Student: The target is the DNA polymerase beta domain-containing protein region from Haloterrigena.

Target sequence: MAGVDLLESIGAVRIRETPQRNYVSIDPDRLQKDDSILAIEQSEFHEPIRAFVTRIREAVRETDAIEDVLGIVVFGSVARGEADRRSDIDLFVVVDGDRTSARRAVADTVADLSERRFDGDRFEFEPYVESAESARRAGPKLRKIFTEGVTVDGSERLHSIRKAVITDE

Starting binder: SSELEYELFNDFELMTRAHGNIIKLIEKIANGEEDSEKAYRYLEEAIEAFIRLVINFQIDLAEYIASQ

Here is the predicted structure of the unmutated complex.
Amino acid sequence: MAGVDLLESIGAVRIRETPQRNYVSIDPDRLQKDDSILAIEQSEFHEPIRAFVTRIREAVRETDAIEDVLGIVVFGSVARGEADRRSDIDLFVVVDGDRTSARRAVADTVADLSERRFDGDRFEFEPYVESAESARRAGPKLRKIFTEGVTVDGSERLHSIRKAVITDE
Amino acid sequence: SSELEYELFNDFELMTRAHGNIIKLIEKIANGEEDSEKAYRYLEEAIEAFIRLVINFQIDLAEYIASQ
């Protein structure tokens, strides 16, 4: 699919056609962002990851002990584009709130998602859950996750944690 | 505004990742590591993803400039 056609289909541009040439202009009234999940190389993981992000945000909103999701980062073989049919989807989840409550909410969400089919396939999710506070103590593992991972749901506070973890060495 | 600066940083990181995906797929094709139909389909998807993520950056940049 040509790039200009893609831009038109998402509403980013207008195409004015003439017999001699087409003119393309920005359509500022129709610009819409796509999600970060597009940075995952293997597109079969897009919908499972999108579902994970949506469901985690819903679960957190329903959990009084958790104020917010600060971010979600895909890492491991899926982030490297090296996953196969047996690979788990490795996800790092950072919350503002009680880590134990967050781990339970995420585990419940994963249990539900593991039974769901995406284009006929089932996926296994491997979450790693930290609070903003506990993330600071995970040092070397977090550095690898941030360096190799794809942030599929981010925030300014996640970015601050990332900077602190990376610059401490 | 620090939130907007974060958005621009995130967009740049994602664009860089998507560009790397294209490079890796070109290398896989050149080395014969995938069957040609599957490899070209992945490459087409990677190029489209890169373009969409560049648009994310353009949207956030326009918003950042407007907020100055």

Tutor: Every structure and every effect on binding here is a computational prediction, not a measurement.

Student: What does R17M do to the binder?

Tutor: Predicted affinity holds about steady. R17, on helix 1, hydrogen bonds to the backbone of target A79, E148 and G149 and lies against A39 and V150. Methionine keeps only the V150 contact, so those bonds seem dispensable. The starting binder remains the working design.

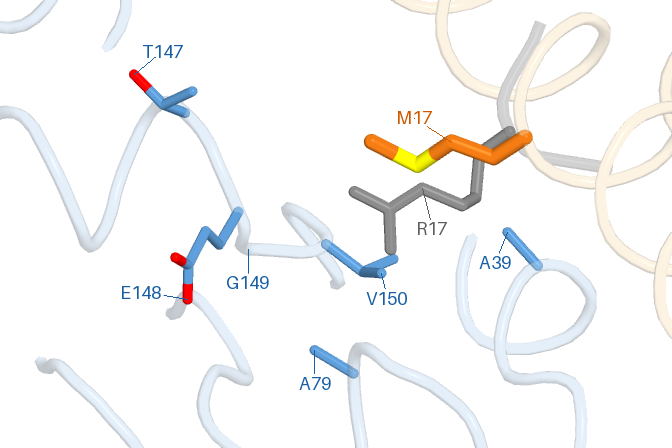
R17M near target A79, E148, G149 and V150, with the old side chain gray, the new one orange and target residues blue. Dashes in these pictures mark polar contacts in a single prediction; only those that persist from model to model count as bonds in the text.

Student: And E44W+L53V?

Tutor: The calculation disfavors it. Both sit on helix 2, where position 44 has no lasting target contact with either side chain. L53 rests against target L38 and A39, which the shorter valine misses. That loss is a plausible cause, though the pair cannot establish it.

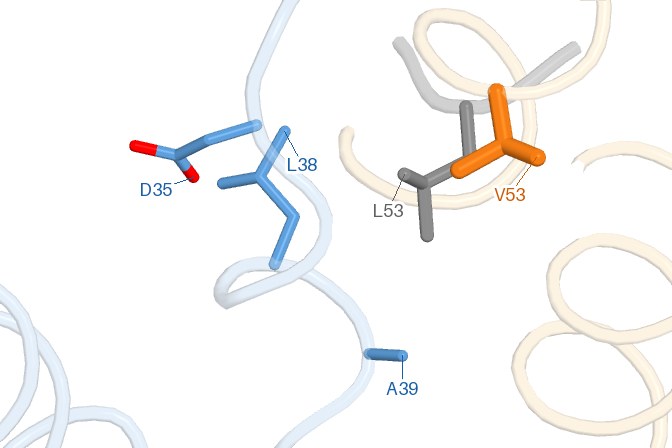
L53V with target D35, L38 and A39.

Student: How about E13M+I55K?

Tutor: It is far less likely to bind, by the model. Binder E13 formed a salt bridge with target R162, and I55 touched target I10. The mutant cannot be placed reliably. Either removing the charge pair or putting a charge beside a hydrophobic residue could be responsible.

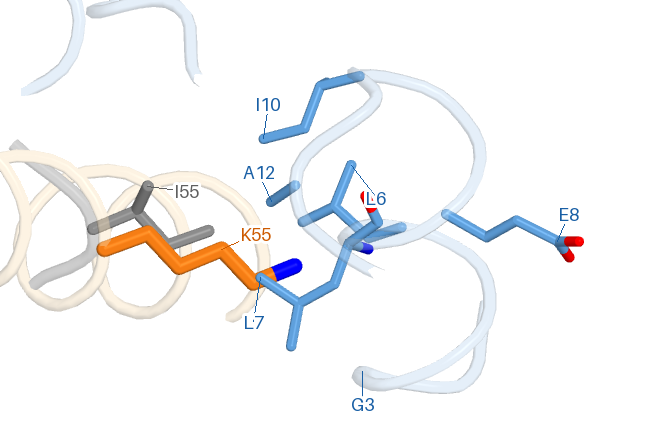
I55K, overlaid on the earlier pose, near target L6, L7 and I10.

Student: What happens with F9T?

Tutor: Predicted affinity falls sharply. The F9 ring on helix 1 lies against target H159 and R162, and with threonine no dependable pose emerges. A small polar side chain probably cannot replace that broad surface.

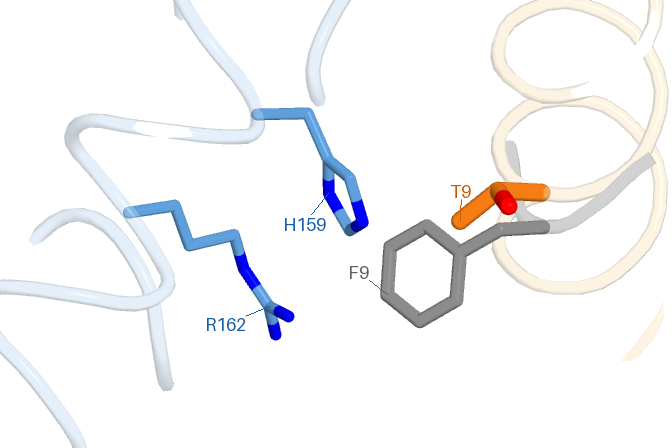
F9T, overlaid on the earlier pose, with target H159 and R162.

Student: And N56H?

Tutor: It is a much poorer predicted binder. N56, on helix 2, touches target K33 and hydrogen bonds to the D34 backbone. Histidine bonds to the Q32 backbone instead, and the binder shifts. New contacts form, including binder K38 with target D119, but E13 loses target R162, R17 loses E148, and K24 loses R80. The ring seems to fit only by displacing the binder.

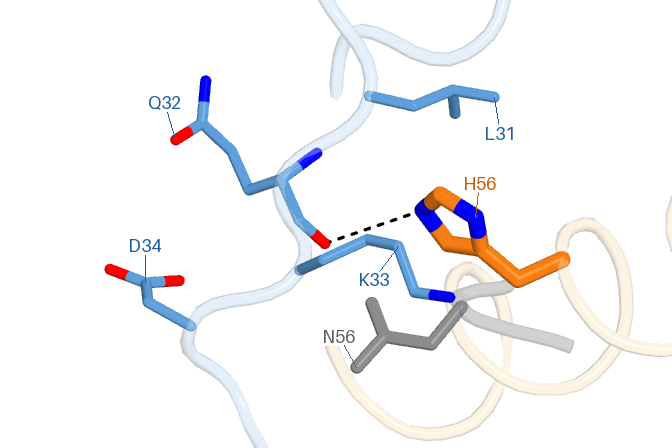
N56H with target L31, Q32, K33 and D34.

Student: What about L53V alone?

Tutor: The calculation strongly disfavors it. Valine again loses target L38 and A39, and now the mutation is isolated, suggesting that this hydrophobic patch needs leucine's reach. The contacts don't explain why the loss was milder alongside E44W.

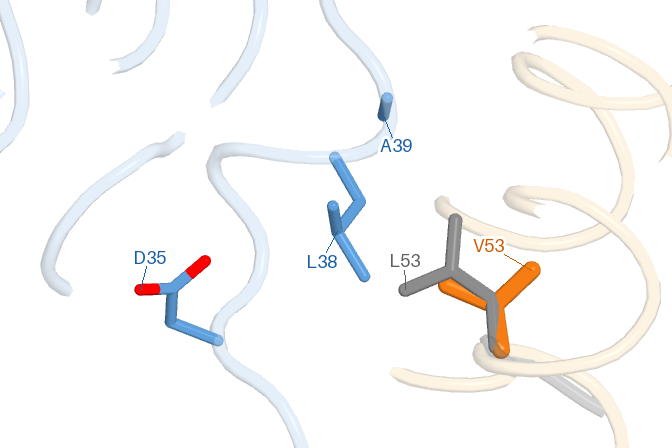
L53V beside target L38 and A39.

Student: And I51T?

Tutor: Predicted affinity is essentially unchanged. I51, on helix 2, touches target L6, while threonine has no consistent partner. That contact appears to contribute little, and the working design keeps I51.

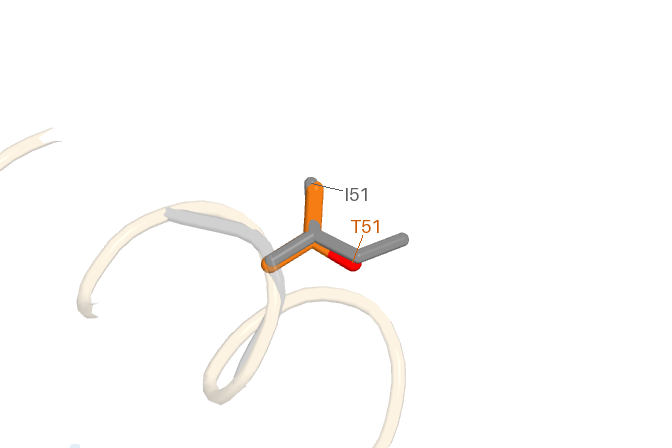
I51T, with the old binder overlaid on the new pose and no target residue close enough to draw.

Student: How does N21Y+N56K fare?

Tutor: It is much less likely to bind, by the model. N21, on helix 1, hydrogen bonded to the backbone of target A39 and touched E41, while N56 bonded to the D34 backbone. With both enlarged, the binder's placement is uncertain. Either mutation could disrupt a close fit to the target's main chain.

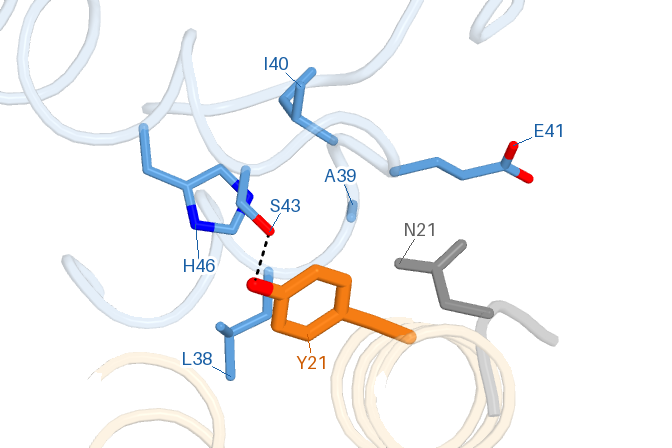
N21Y among target L38, A39, I40 and E41.

Student: What about Y6W+E7K?

Tutor: Predicted affinity rises, and this becomes the working design. On helix 1, W6 covers target G154, S155, E156 and H159 as tyrosine did, without the hydrogen bond to the S155 backbone. E7's salt bridge to target K33 goes, and K7 only grazes that residue. The larger ring may cover its patch better, but neither mutation can be credited separately.

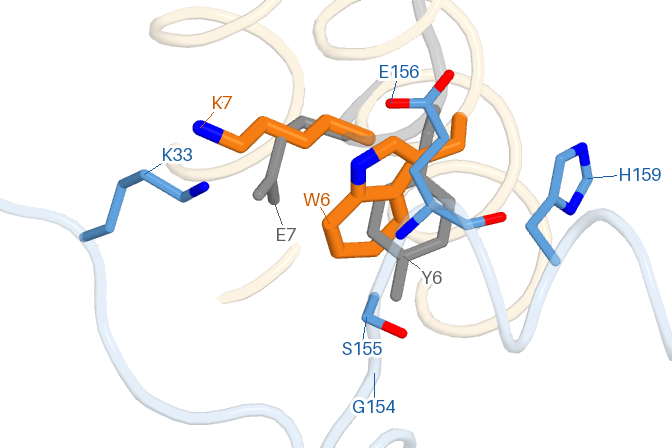
Y6W+E7K with target K33, G154, S155, E156 and H159.

Student: And N10M+N21G?

Tutor: It is a far poorer predicted binder. N10, on helix 1, only brushed target S36 and T151, whereas N21 bonded to the A39 backbone. The mutant finds no reliable pose. Losing that bond looks the likelier cause, though methionine could contribute.

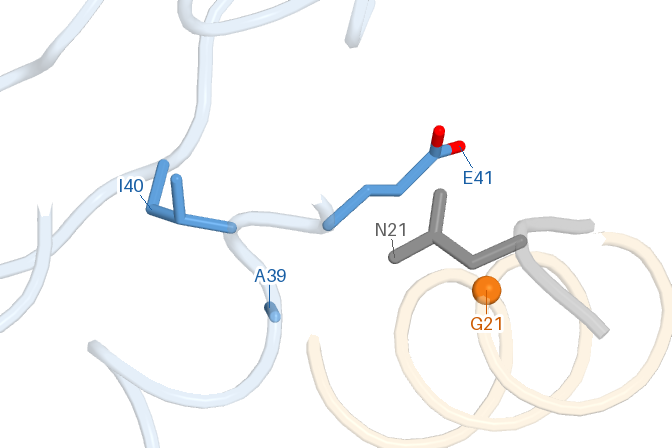
N21G with target A39, I40 and E41.

Student: What does W6S do?

Tutor: Predicted affinity drops steeply. Serine keeps target H159 but loses G154, S155 and E156, and binder R52 loses target I10. Since tyrosine and tryptophan both span this patch, a large ring seems to be what matters.

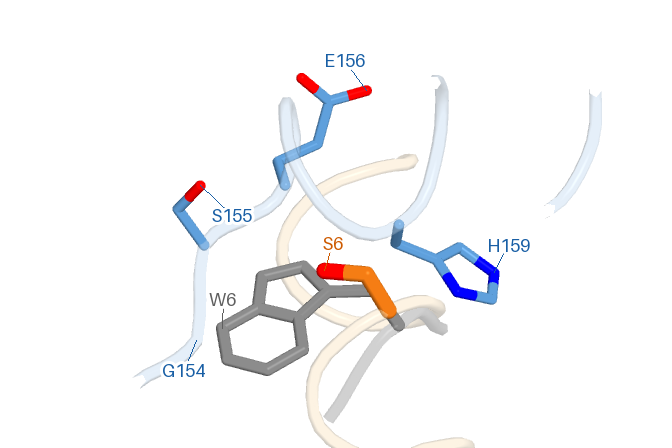
W6S with target G154, S155, E156 and H159.

Student: And N21G by itself?

Tutor: It is heavily disfavored by the calculation. No trustworthy pose emerges, so this mutation is damaging even without N10M. Glycine has no side chain to meet target A39 or E41, and may also loosen the helix.

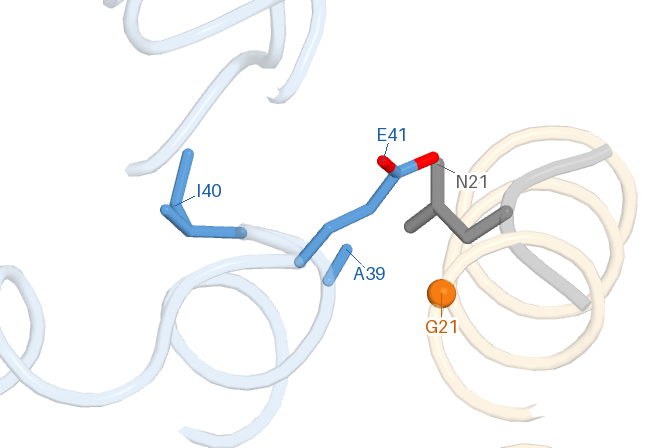
N21G beside target A39, I40 and E41.

Student: How about Y42D+E45R?

Tutor: It is about as likely to bind, by the model. On helix 2, Y42 skimmed target S43 and E44, and aspartate holds neither. E45's hydrogen bond to target S43 fades to a faint touch with arginine, while binder S2 settles against target E156. This edge seems tolerant, but neither mutation is kept.

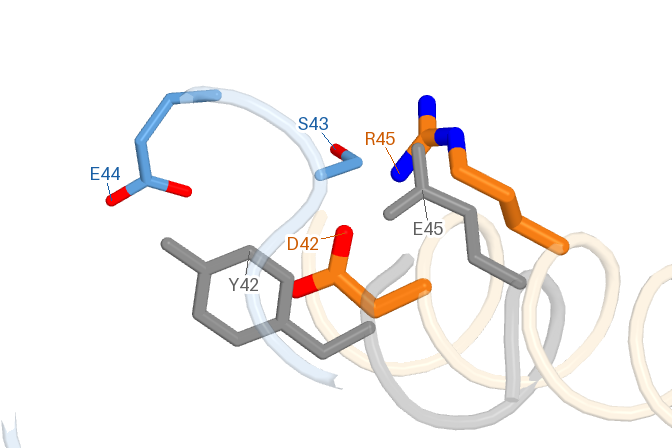
Y42D+E45R with target S43 and E44.

Student: And N21Q?

Tutor: Predicted affinity falls. Glutamine still touches target E41 but misses the A39 backbone, and binder K28 loses its salt bridge to E41. The amide is the same, so asparagine's length probably positions it for the bond.

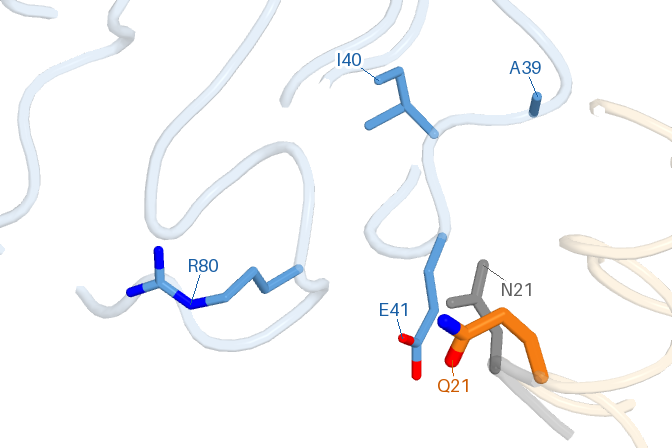
N21Q with target A39, I40, E41 and R80.

Student: What happens with K24Y+L53I?

Tutor: The calculation disfavors it by a wide margin. K24, on helix 1, paired with target E41 and bonded to the R80 backbone, while L53 met L38 and A39. The mutant's position is unresolved. Tyrosine removes the charge, and isoleucine branches near the backbone as valine does, so either could be responsible.

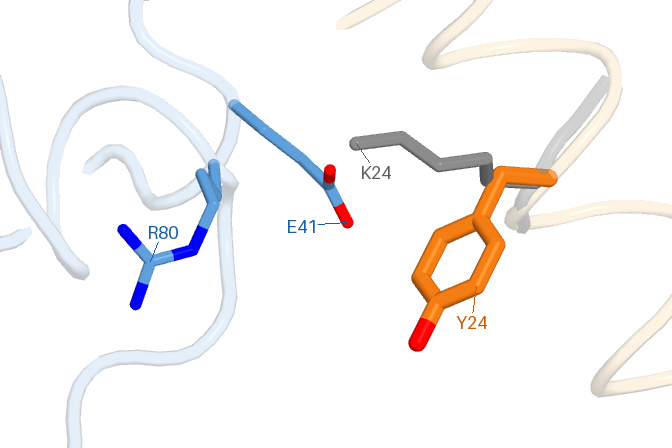
K24Y, overlaid on the earlier pose, with target E41 and R80.

Student: And D60S?

Tutor: It is a better predicted binder and becomes the working design. On helix 2, D60's salt bridge with target K33 gives way to a hydrogen bond from serine, and binder I59 loses target Q32. A small neutral group may fit more easily beside K33, but the contacts alone don't explain the gain.

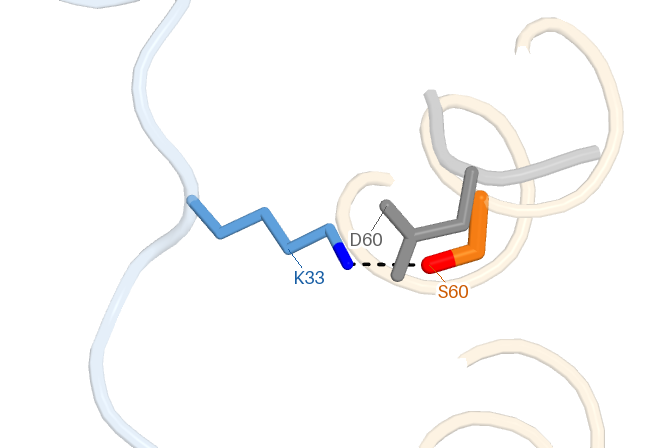
D60S with target K33.

Student: What about N10Q+S36L?

Tutor: It is less likely to bind, by the model, so the working design stands. Q10 grazes target S36 and T151 just as N10 did. The binder's own position 36, on helix 2, has no persistent target contact either way. The contacts leave this decline unexplained.

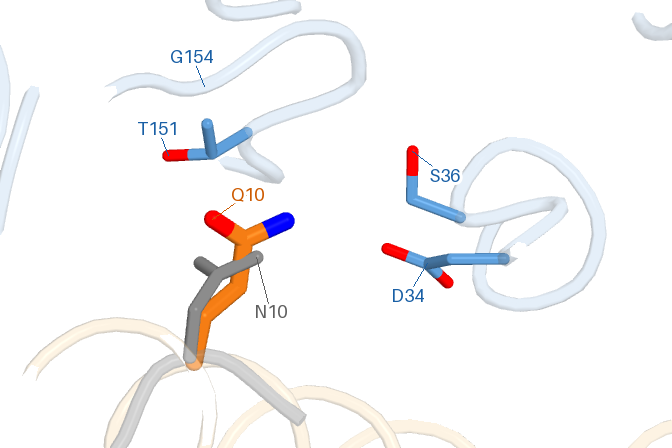
N10Q near target D34, S36, T151 and G154.

Student: Which design is best overall?

Tutor: The one carrying Y6W+E7K+D60S. It is a far better predicted binder than the start, with a confidently modelled interface in which binder D11 also forms a salt bridge to target K33.

Final binder: SSELEWKLFNDFELMTRAHGNIIKLIEKIANGEEDSEKAYRYLEEAIEAFIRLVINFQISLAEYIASQ

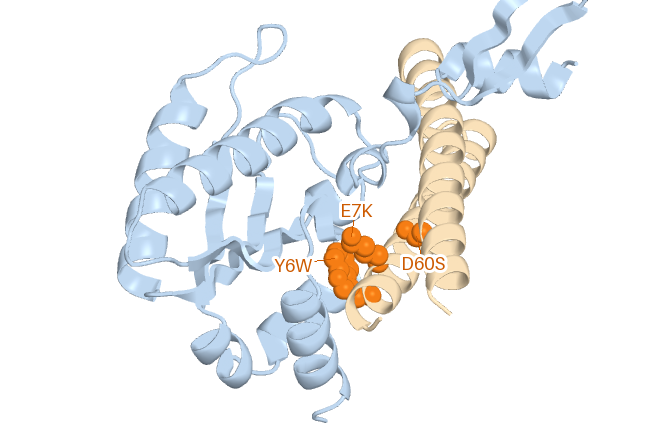
The whole final complex, with the target pale blue, the binder pale orange and the mutated side chains as orange spheres.

Student: What does this target want from a binder?

Tutor: The predictions favor large aromatic rings at binder positions 6 and 9, covering target G154 to E156, H159 and R162. They favor leucine at 53, reaching target L38 and A39, and asparagines at 21 and 56, sized to bond with the A39 and D34 backbones. Beside target K33, serine at 60 is preferred to aspartate.

E13, K24 and I55 seem worth keeping for target R162, E41 and I10 respectively, though each was changed only in a pair. Positions 17, 42, 45 and 51 look more forgiving. By these predictions, avoid small side chains at 6 and 9, valine at 53, and resizing the asparagines at 21 and 56, even to something as similar as glutamine at 21.